# Minibinder swaps against a DUF3850 domain-containing protein

Target, from Bacillota: MKEHSLKLRQPYYADVESGKKTFEIRKADRNYEVGDVLILEEVECANDLSYRFTGRNLLRRIVYITDFMQRAGYVVLGLEPYCDDYNVGSESLTTVDEVTAYDPHVDKV

Starting binder: GEMEEIRRAFASFLEIIGRLMAAAESDEELAEYLRQAIRREKNELVRRDLGSFLDVVEEEIAQ

Predicted structure:
């Protein structure tokens, strides 16, 4: 199992966080495999191609990969939520019906 | 309901980008086709997915 860090701009990060978006399309310039983990790092929408990481990220597991109908060089990655042992170890966020944390805009800066 | 709407939007999105990727001869052309598709798309979920892909394509062009 490999981990891949990818940048994701704020509007699309929110879509993945909320569950509206369960996939990513990326250049096939890495060896993506089913079972690998994406670390989706939130970045501010920059208008000059510079980006600032907000410090938030999401973990998603690749559950399928397809390039049918795709131009050479892009793949579609089907995703599911991923929770490693550290996230499970802080389960107080998820077990008491106080599940506000799985889509929090807790960025107070 | 909502889950079926999300699945239909995803299927529509895949059909659209499949056509656009088959027609485009470069990433610059693909980005222009995506912009046109975004302007015409009535489904908000499909439009957001097209925007996300346009962002990826534009980043590839800038590299």
């Amino acid at each position: 199992m490999k981990e891949h860090s990818l940048k994701l701009r704020q509007p699309y990060y929110a879509d993945v966080e909320s569950g509206k978006k369960t996939f990513e399309i990326r250049k096939a310039d890495r060896n993506y495999e089913v079972g690998d983990v994406l670390i989706l790092e939130e970045v501010e929408c920059a208008n000059d191609l510079s980006y600032r990481f907000t410090g938030r990220n999401l973990l998603r597991r690749i559950v399928y990969i397809t390039d049918f109908m795709q131009r050479a060089g892009y793949v579609v990655l089907g995703l599911e939520p991923y929770c490693d042992d550290y996230n499970v170890g802080s389960e107080s966020l998820t077990t008491v019906d106080e599940v506000t944390a799985y889509d929090p805009h807790v960025d107070k800066v | 309901g909502e889950m079926e709407e999300i699945r239909r939007a995803f299927a529509s999105f895949l059909e659209i980008i499949g056509r656009l990727m088959a027609a485009a001869e470069s990433d610059e052309e693909l980005a222009e086709y995506l912009r046109q598709a975004i302007r015409r798309e009535k489904n908000e979920l499909v439009r957001r997915d097209l925007g996300s892909f346009l962002d990826v394509v534009e980043e590839e062009i800038a590299q």

All structures and binding outcomes here are computed, and none is measured.

## E60A

Binder E60, on helix 3, rests against target K27, near the like charge of target D29. After E60A, predicted affinity is about maintained, and the starting binder remains the running best. Alanine only grazes target K27 and Y74, so lost packing may offset any relief from repulsion.

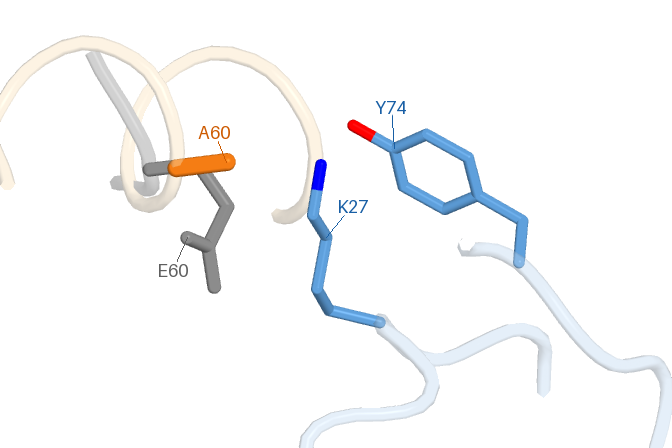
E60A beside target K27 and Y74, with the old side chain gray, the new one orange and target residues blue. Each close-up shows one of several predicted models, with close polar atoms joined by dashes; some don't hold up in repeat predictions, and the text doesn't count them.

## D27E/L45W/D49K

Binder D27, on helix 2, forms a salt bridge with target K27 and a hydrogen bond to target Y74. On helix 3, L45 brushes target K20 and D49 contacts target F23. Together, the swaps make predicted binding much weaker and are dropped. The model finds no reliable placement for the binder, and no single swap can be blamed.

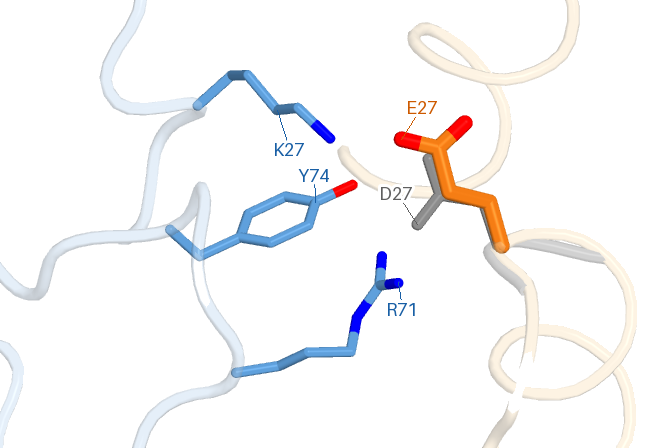
D27E overlaid on the earlier pose, with target K27, R71 and Y74.

## F13L/D49S/F53L

Binder F13 (helix 1) lies against target F23 and I25, D49 against target F23, and F53 (helix 3) against target I25 and Y74. With these swaps, the complex is expected to be about as stable as before, and they are not kept. L13 retains only F23, L53 only I25, and S49 makes glancing contacts. Leucine may preserve enough of the hydrophobic surface.

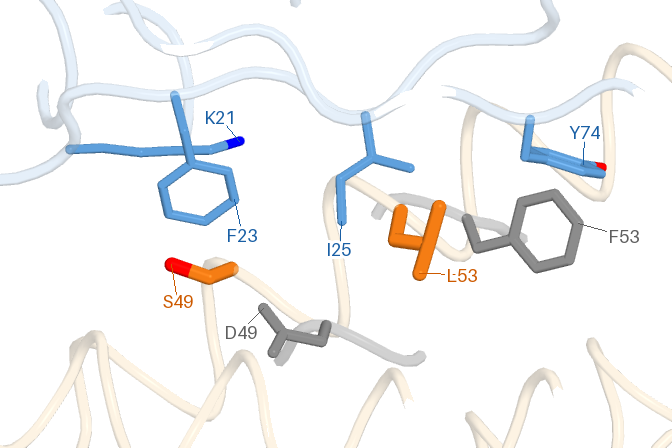
F53L and D49S with target K21, F23, I25 and Y74.

## F10M

Binder F10, on helix 1, sits against target F23. The predicted verdict on F10M is an improved binder, which becomes the running best. Methionine keeps that contact, and binder L14 gains one with target V76. A flexible side chain may let this particular helix settle closer.

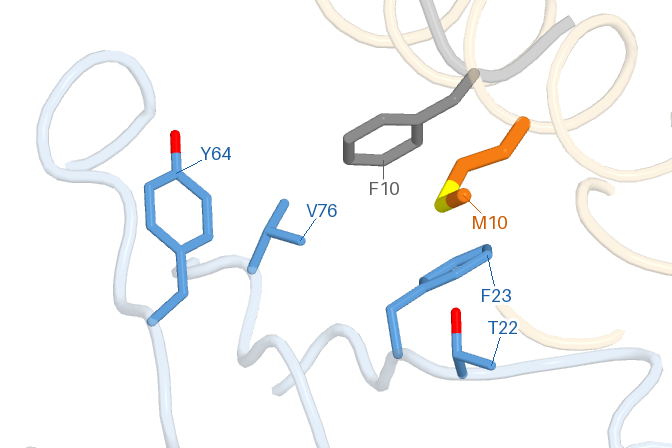
F10M with target T22, F23, Y64 and V76.

## D55E

Binder D55, on helix 3, forms a salt bridge with target R9. Computed binding of D55E is weaker than that of the running best, so aspartate stays. Glutamate keeps the bridge and also reaches target Y12, so the contacts do not explain the loss.

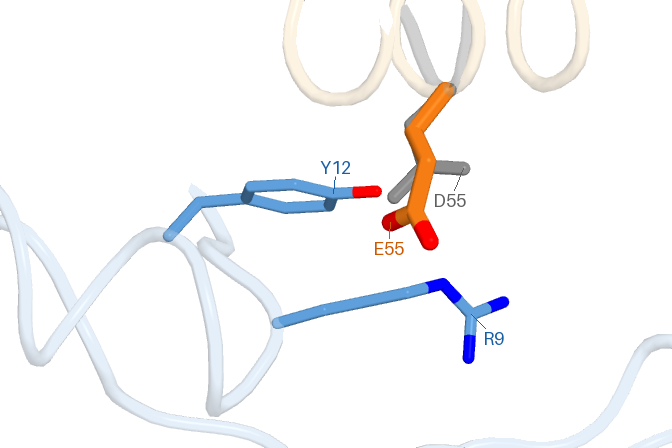
D55E with target R9 and Y12.

## D27I

Binder D27 links target K27 and Y74 through its carboxylate. The D27I variant is predicted to bind far worse and is discarded. It has no dependable pose. Isoleucine can form neither polar link, which suggests that they help anchor helix 2.

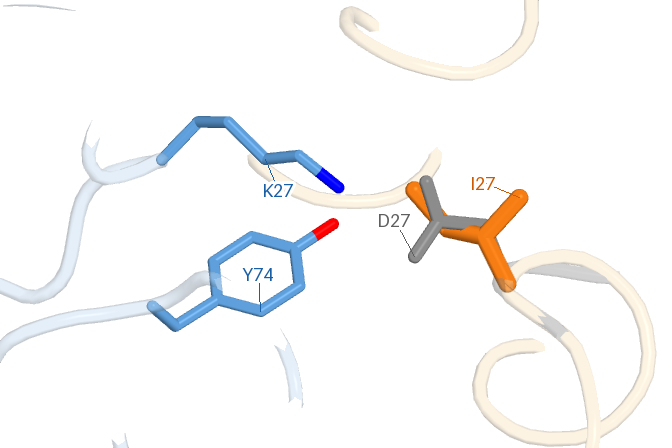
D27I overlaid on the earlier pose, with target K27 and Y74.

## S52L

Binder S52, on helix 3, nestles against target Y12 and hydrogen-bonds to target K21. Following S52L, predicted affinity falls sharply, and serine stays. The binder's position becomes uncertain. Leucine lacks the hydroxyl and is probably too bulky here.

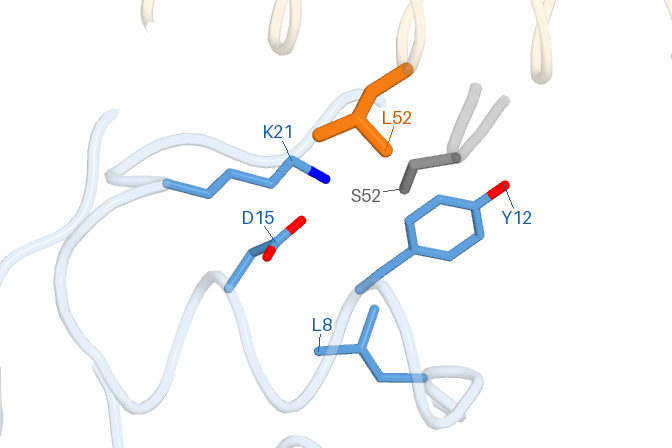
S52L with target L8, Y12, D15 and K21.

## G1S/M10F/K42E/G51A

Binder loop residues G1 and K42 make no lasting target contact, M10 touches target F23, and G51 (helix 3) skims target Y12. These swaps make modelled binding weaker and are dropped. The contacts at all four positions are essentially unchanged, leaving the cause unresolved.

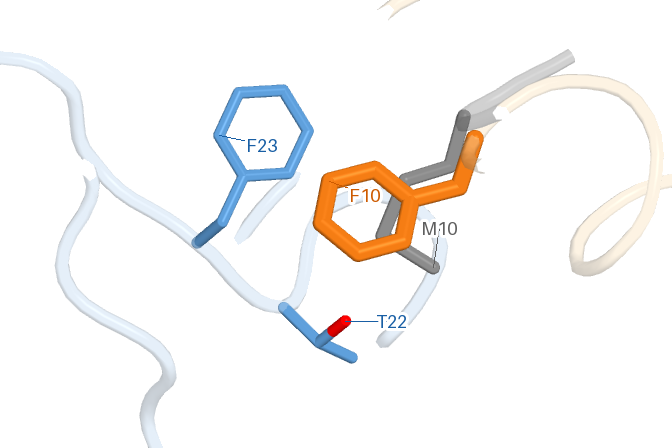
M10F with target T22 and F23.

## I6D

Binder I6, on helix 1, leans on target K20. With I6D, the complex is expected to be less stable, so the swap is not kept. Aspartate forms no lasting contact despite the lysine's opposite charge, and binder L14 loses target V76. Reach may matter more here than charge.

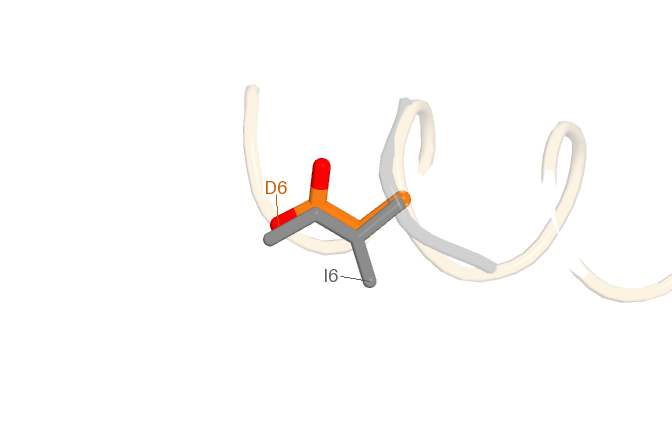
I6D, with the old binder overlaid on the new pose and no target residue near enough to draw.

## A23G

Binder A23, on helix 1, has no persistent target contact. A23G is predicted to give a roughly equivalent binder, and the running best stands. Glycine also stays clear of the target. Binder L14 again loses target V76, so that contact seems dispensable.

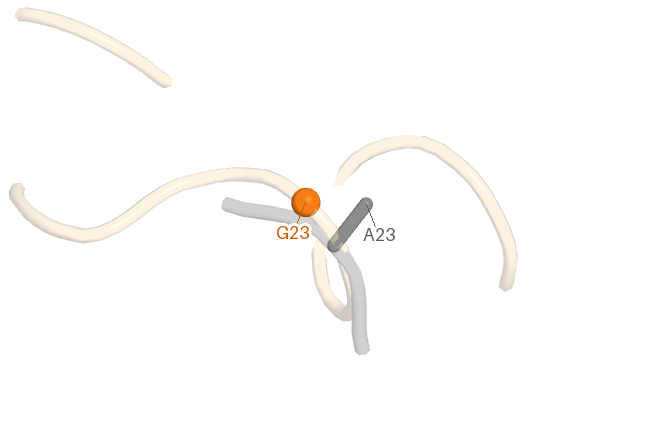
A23G, with no target residue near enough to draw.

## I6R/I17T/D49Y

Binder I6 touches target K20, I17 (helix 1) touches target I25 and M69, and D49 touches target F23. This variant's predicted binding is stronger, and it becomes the running best. R6 keeps the K20 contact, while T17 only grazes M69. Y49 lies against target K21 and F23 and hydrogen-bonds to the backbone of target K20. Tyrosine is a plausible contributor, though this design does not isolate it.

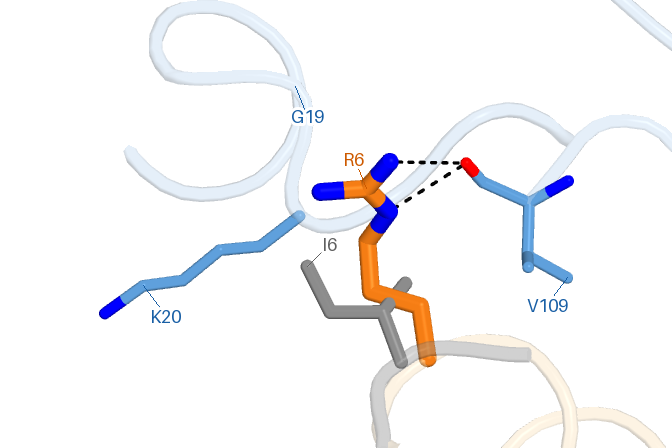
I6R with target G19, K20 and V109.

## S52W

Binder S52 still contacts target Y12 and hydrogen-bonds to target K21. The S52W variant is predicted to bind far worse and is set aside. Tryptophan touches target Y12, K21, F23, E24 and I25 but loses the hydrogen bond. As with leucine, bulk probably cannot replace a small, well-placed hydroxyl.

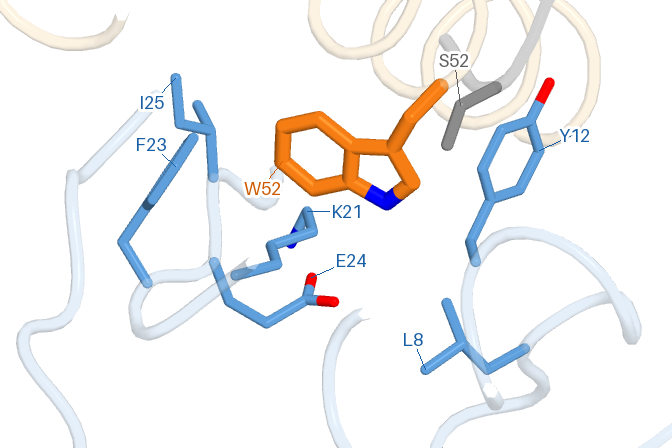
S52W with target L8, Y12, K21, F23, E24 and I25.

## Y49N

Binder Y49 bonds to the target K20 backbone and covers target K21 and F23. After Y49N, computed affinity drops steeply, so tyrosine stays. Asparagine keeps only F23, and binder R48 stops packing against target D15. This single swap suggests that tyrosine's reach and hydrogen bond matter in the running best.

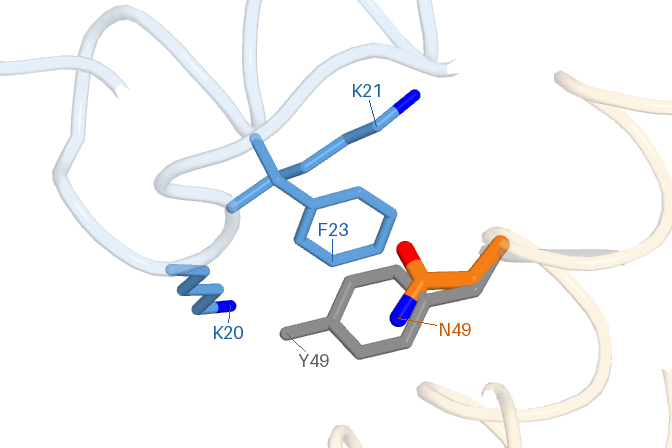
Y49N with target K20, K21 and F23.

## M21F

Binder M21, on helix 1, rests on target M69 and Y74. M21F makes little difference to predicted binding and is not carried forward. Phenylalanine adds target F68 and R71, so the site appears to have room for a ring without rewarding it.

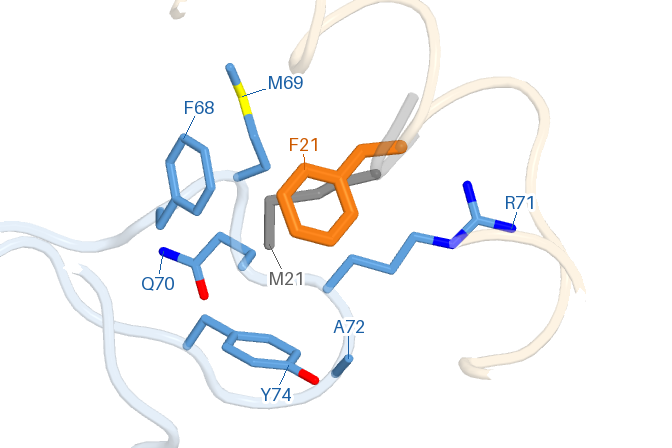
M21F with target F68, M69, R71 and Y74.

## M10F

Binder M10 contacts target F23. With M10F alone, the complex is expected to be more stable, giving a new running best. Phenylalanine touches the same residue, so the contacts do not explain the gain. The opposite swap helped earlier, and the preference may depend on the changes since made at binder positions 6, 17 and 49.

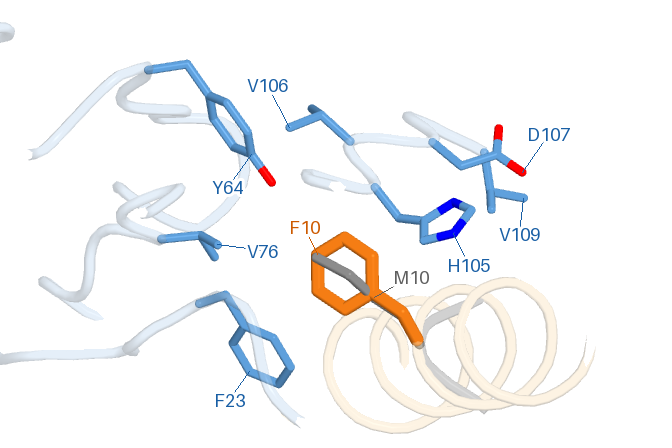
M10F with nearby target residues including F23, Y64 and V76.

## G1S/E15R/E32G/E60A

Binder G1, E15 (helix 1) and E32 (helix 2) have no lasting target contacts, while E60 touches target K27 near target D29. The prediction is an improved binder, and all four swaps enter the running best. A60 keeps the K27 contact without the repulsion, and the others remain off the interface. Reduced negative charge may help, but E60A alone was neutral earlier and no swap can take the credit.

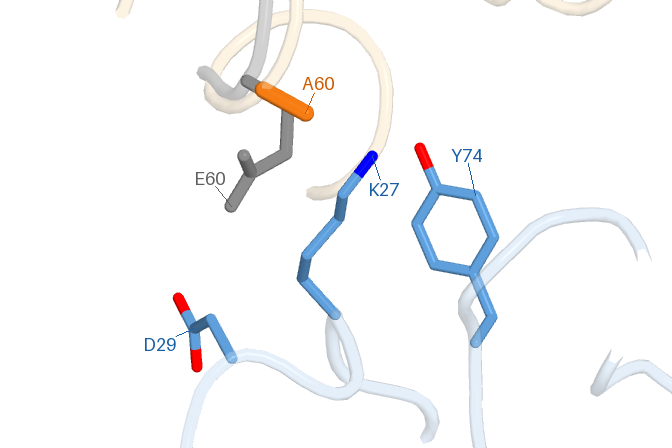
E60A with target K27, D29 and Y74.

## F13I

Binder F13 spans target F23 and I25. Modelled binding of F13I is on par with the running best, which is unchanged. Isoleucine touches only F23, suggesting that the ring's reach to I25 is optional.

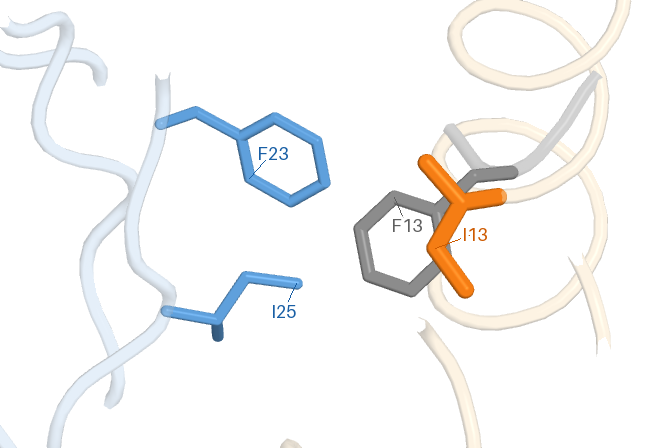
F13I with target F23 and I25.

## F13L/L30F/Y49W/S52N

Binder F13 contacts target F23 and I25, and L30 (helix 2) brushes target Y74. Binder Y49 and S52 hydrogen-bond to the target's K20 backbone and K21, respectively. This variant is predicted to bind far worse and is dropped.

L13 loses I25, F30 makes no lasting contact, and W49 trades the backbone bond for one to target D15. N52 still bonds to K21, but binder E59 loses its salt bridge with target K7. Larger residues at 49 and 52 may shift helix 3, though neither is isolated.

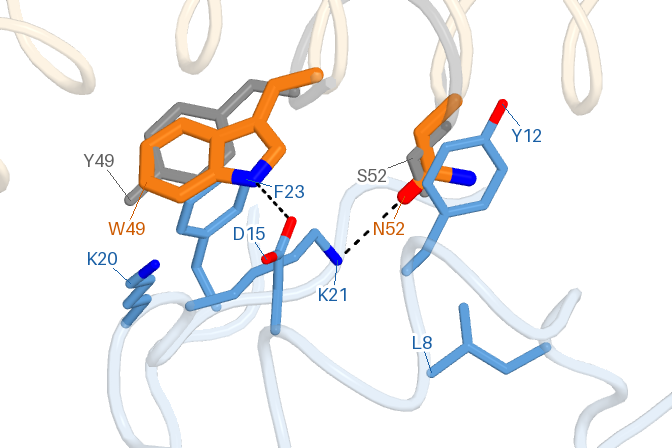
Y49W and S52N with target Y12, D15, K20, K21 and F23.

## D27Q/V57I/A60V

Binder D27 holds target K27 and Y74, while on helix 3, V57 touches that Y74 and A60 that K27. Following these swaps, predicted affinity decreases greatly, and they are not kept. No trustworthy pose emerges. Losing aspartate is a likely cause, as every design replacing it behaves this way, but added bulk at 57 and 60 could contribute.

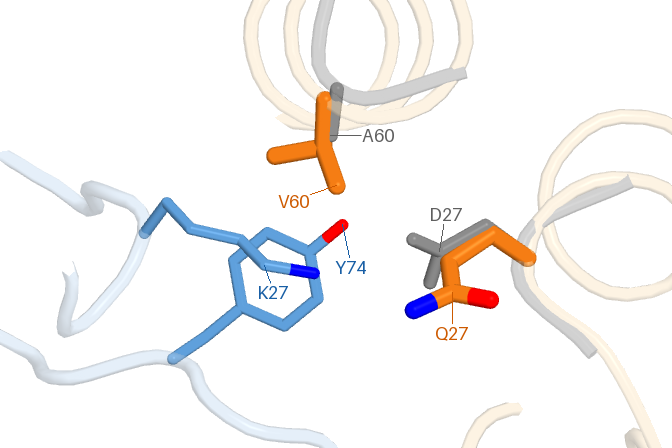
D27Q and A60V overlaid on the earlier pose, with target K27 and Y74.

## The overall best design

Final binder: SEMEERRRAFASFLRITGRLMAAAESDEELAGYLRQAIRREKNELVRRYLGSFLDVVEEAIAQ

This design carries G1S/I6R/E15R/I17T/E32G/D49Y/E60A. It has a confidently modelled interface and is predicted to bind far better than the starting binder.

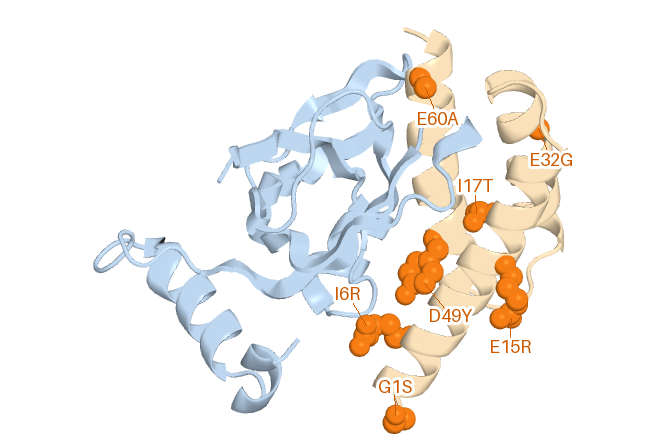
The final complex, with the target pale blue, the binder pale orange and side chains that differ from the start as orange spheres.

## What this target wants

The predictions most clearly favor three binder residues: a short acid, D27, between target K27 and Y74; a small hydroxyl, S52, beside target Y12 and K21; and Y49, which reaches the target K20 backbone while covering target K21 and F23.

Binder F10, F13, L14, M21, F53, V56 and V57 supply hydrophobic contact across target F23, I25, F68, M69 and Y74. Other hydrophobic side chains are tolerated at 13, 21 and 53, while the choice between phenylalanine and methionine at 10 appears to depend on context.

Around this patch, binder R48, D55 and E59 form salt bridges with target D15, R9 and K7, although only position 55 is varied. Binder position 6 suits a side chain that reaches target K20, and alanine suffices at 60.

The predictions argue against replacing binder D27, enlarging S52, shortening Y49, lengthening D55 or placing aspartate at 6. Extra contacts alone do not reliably improve predicted binding.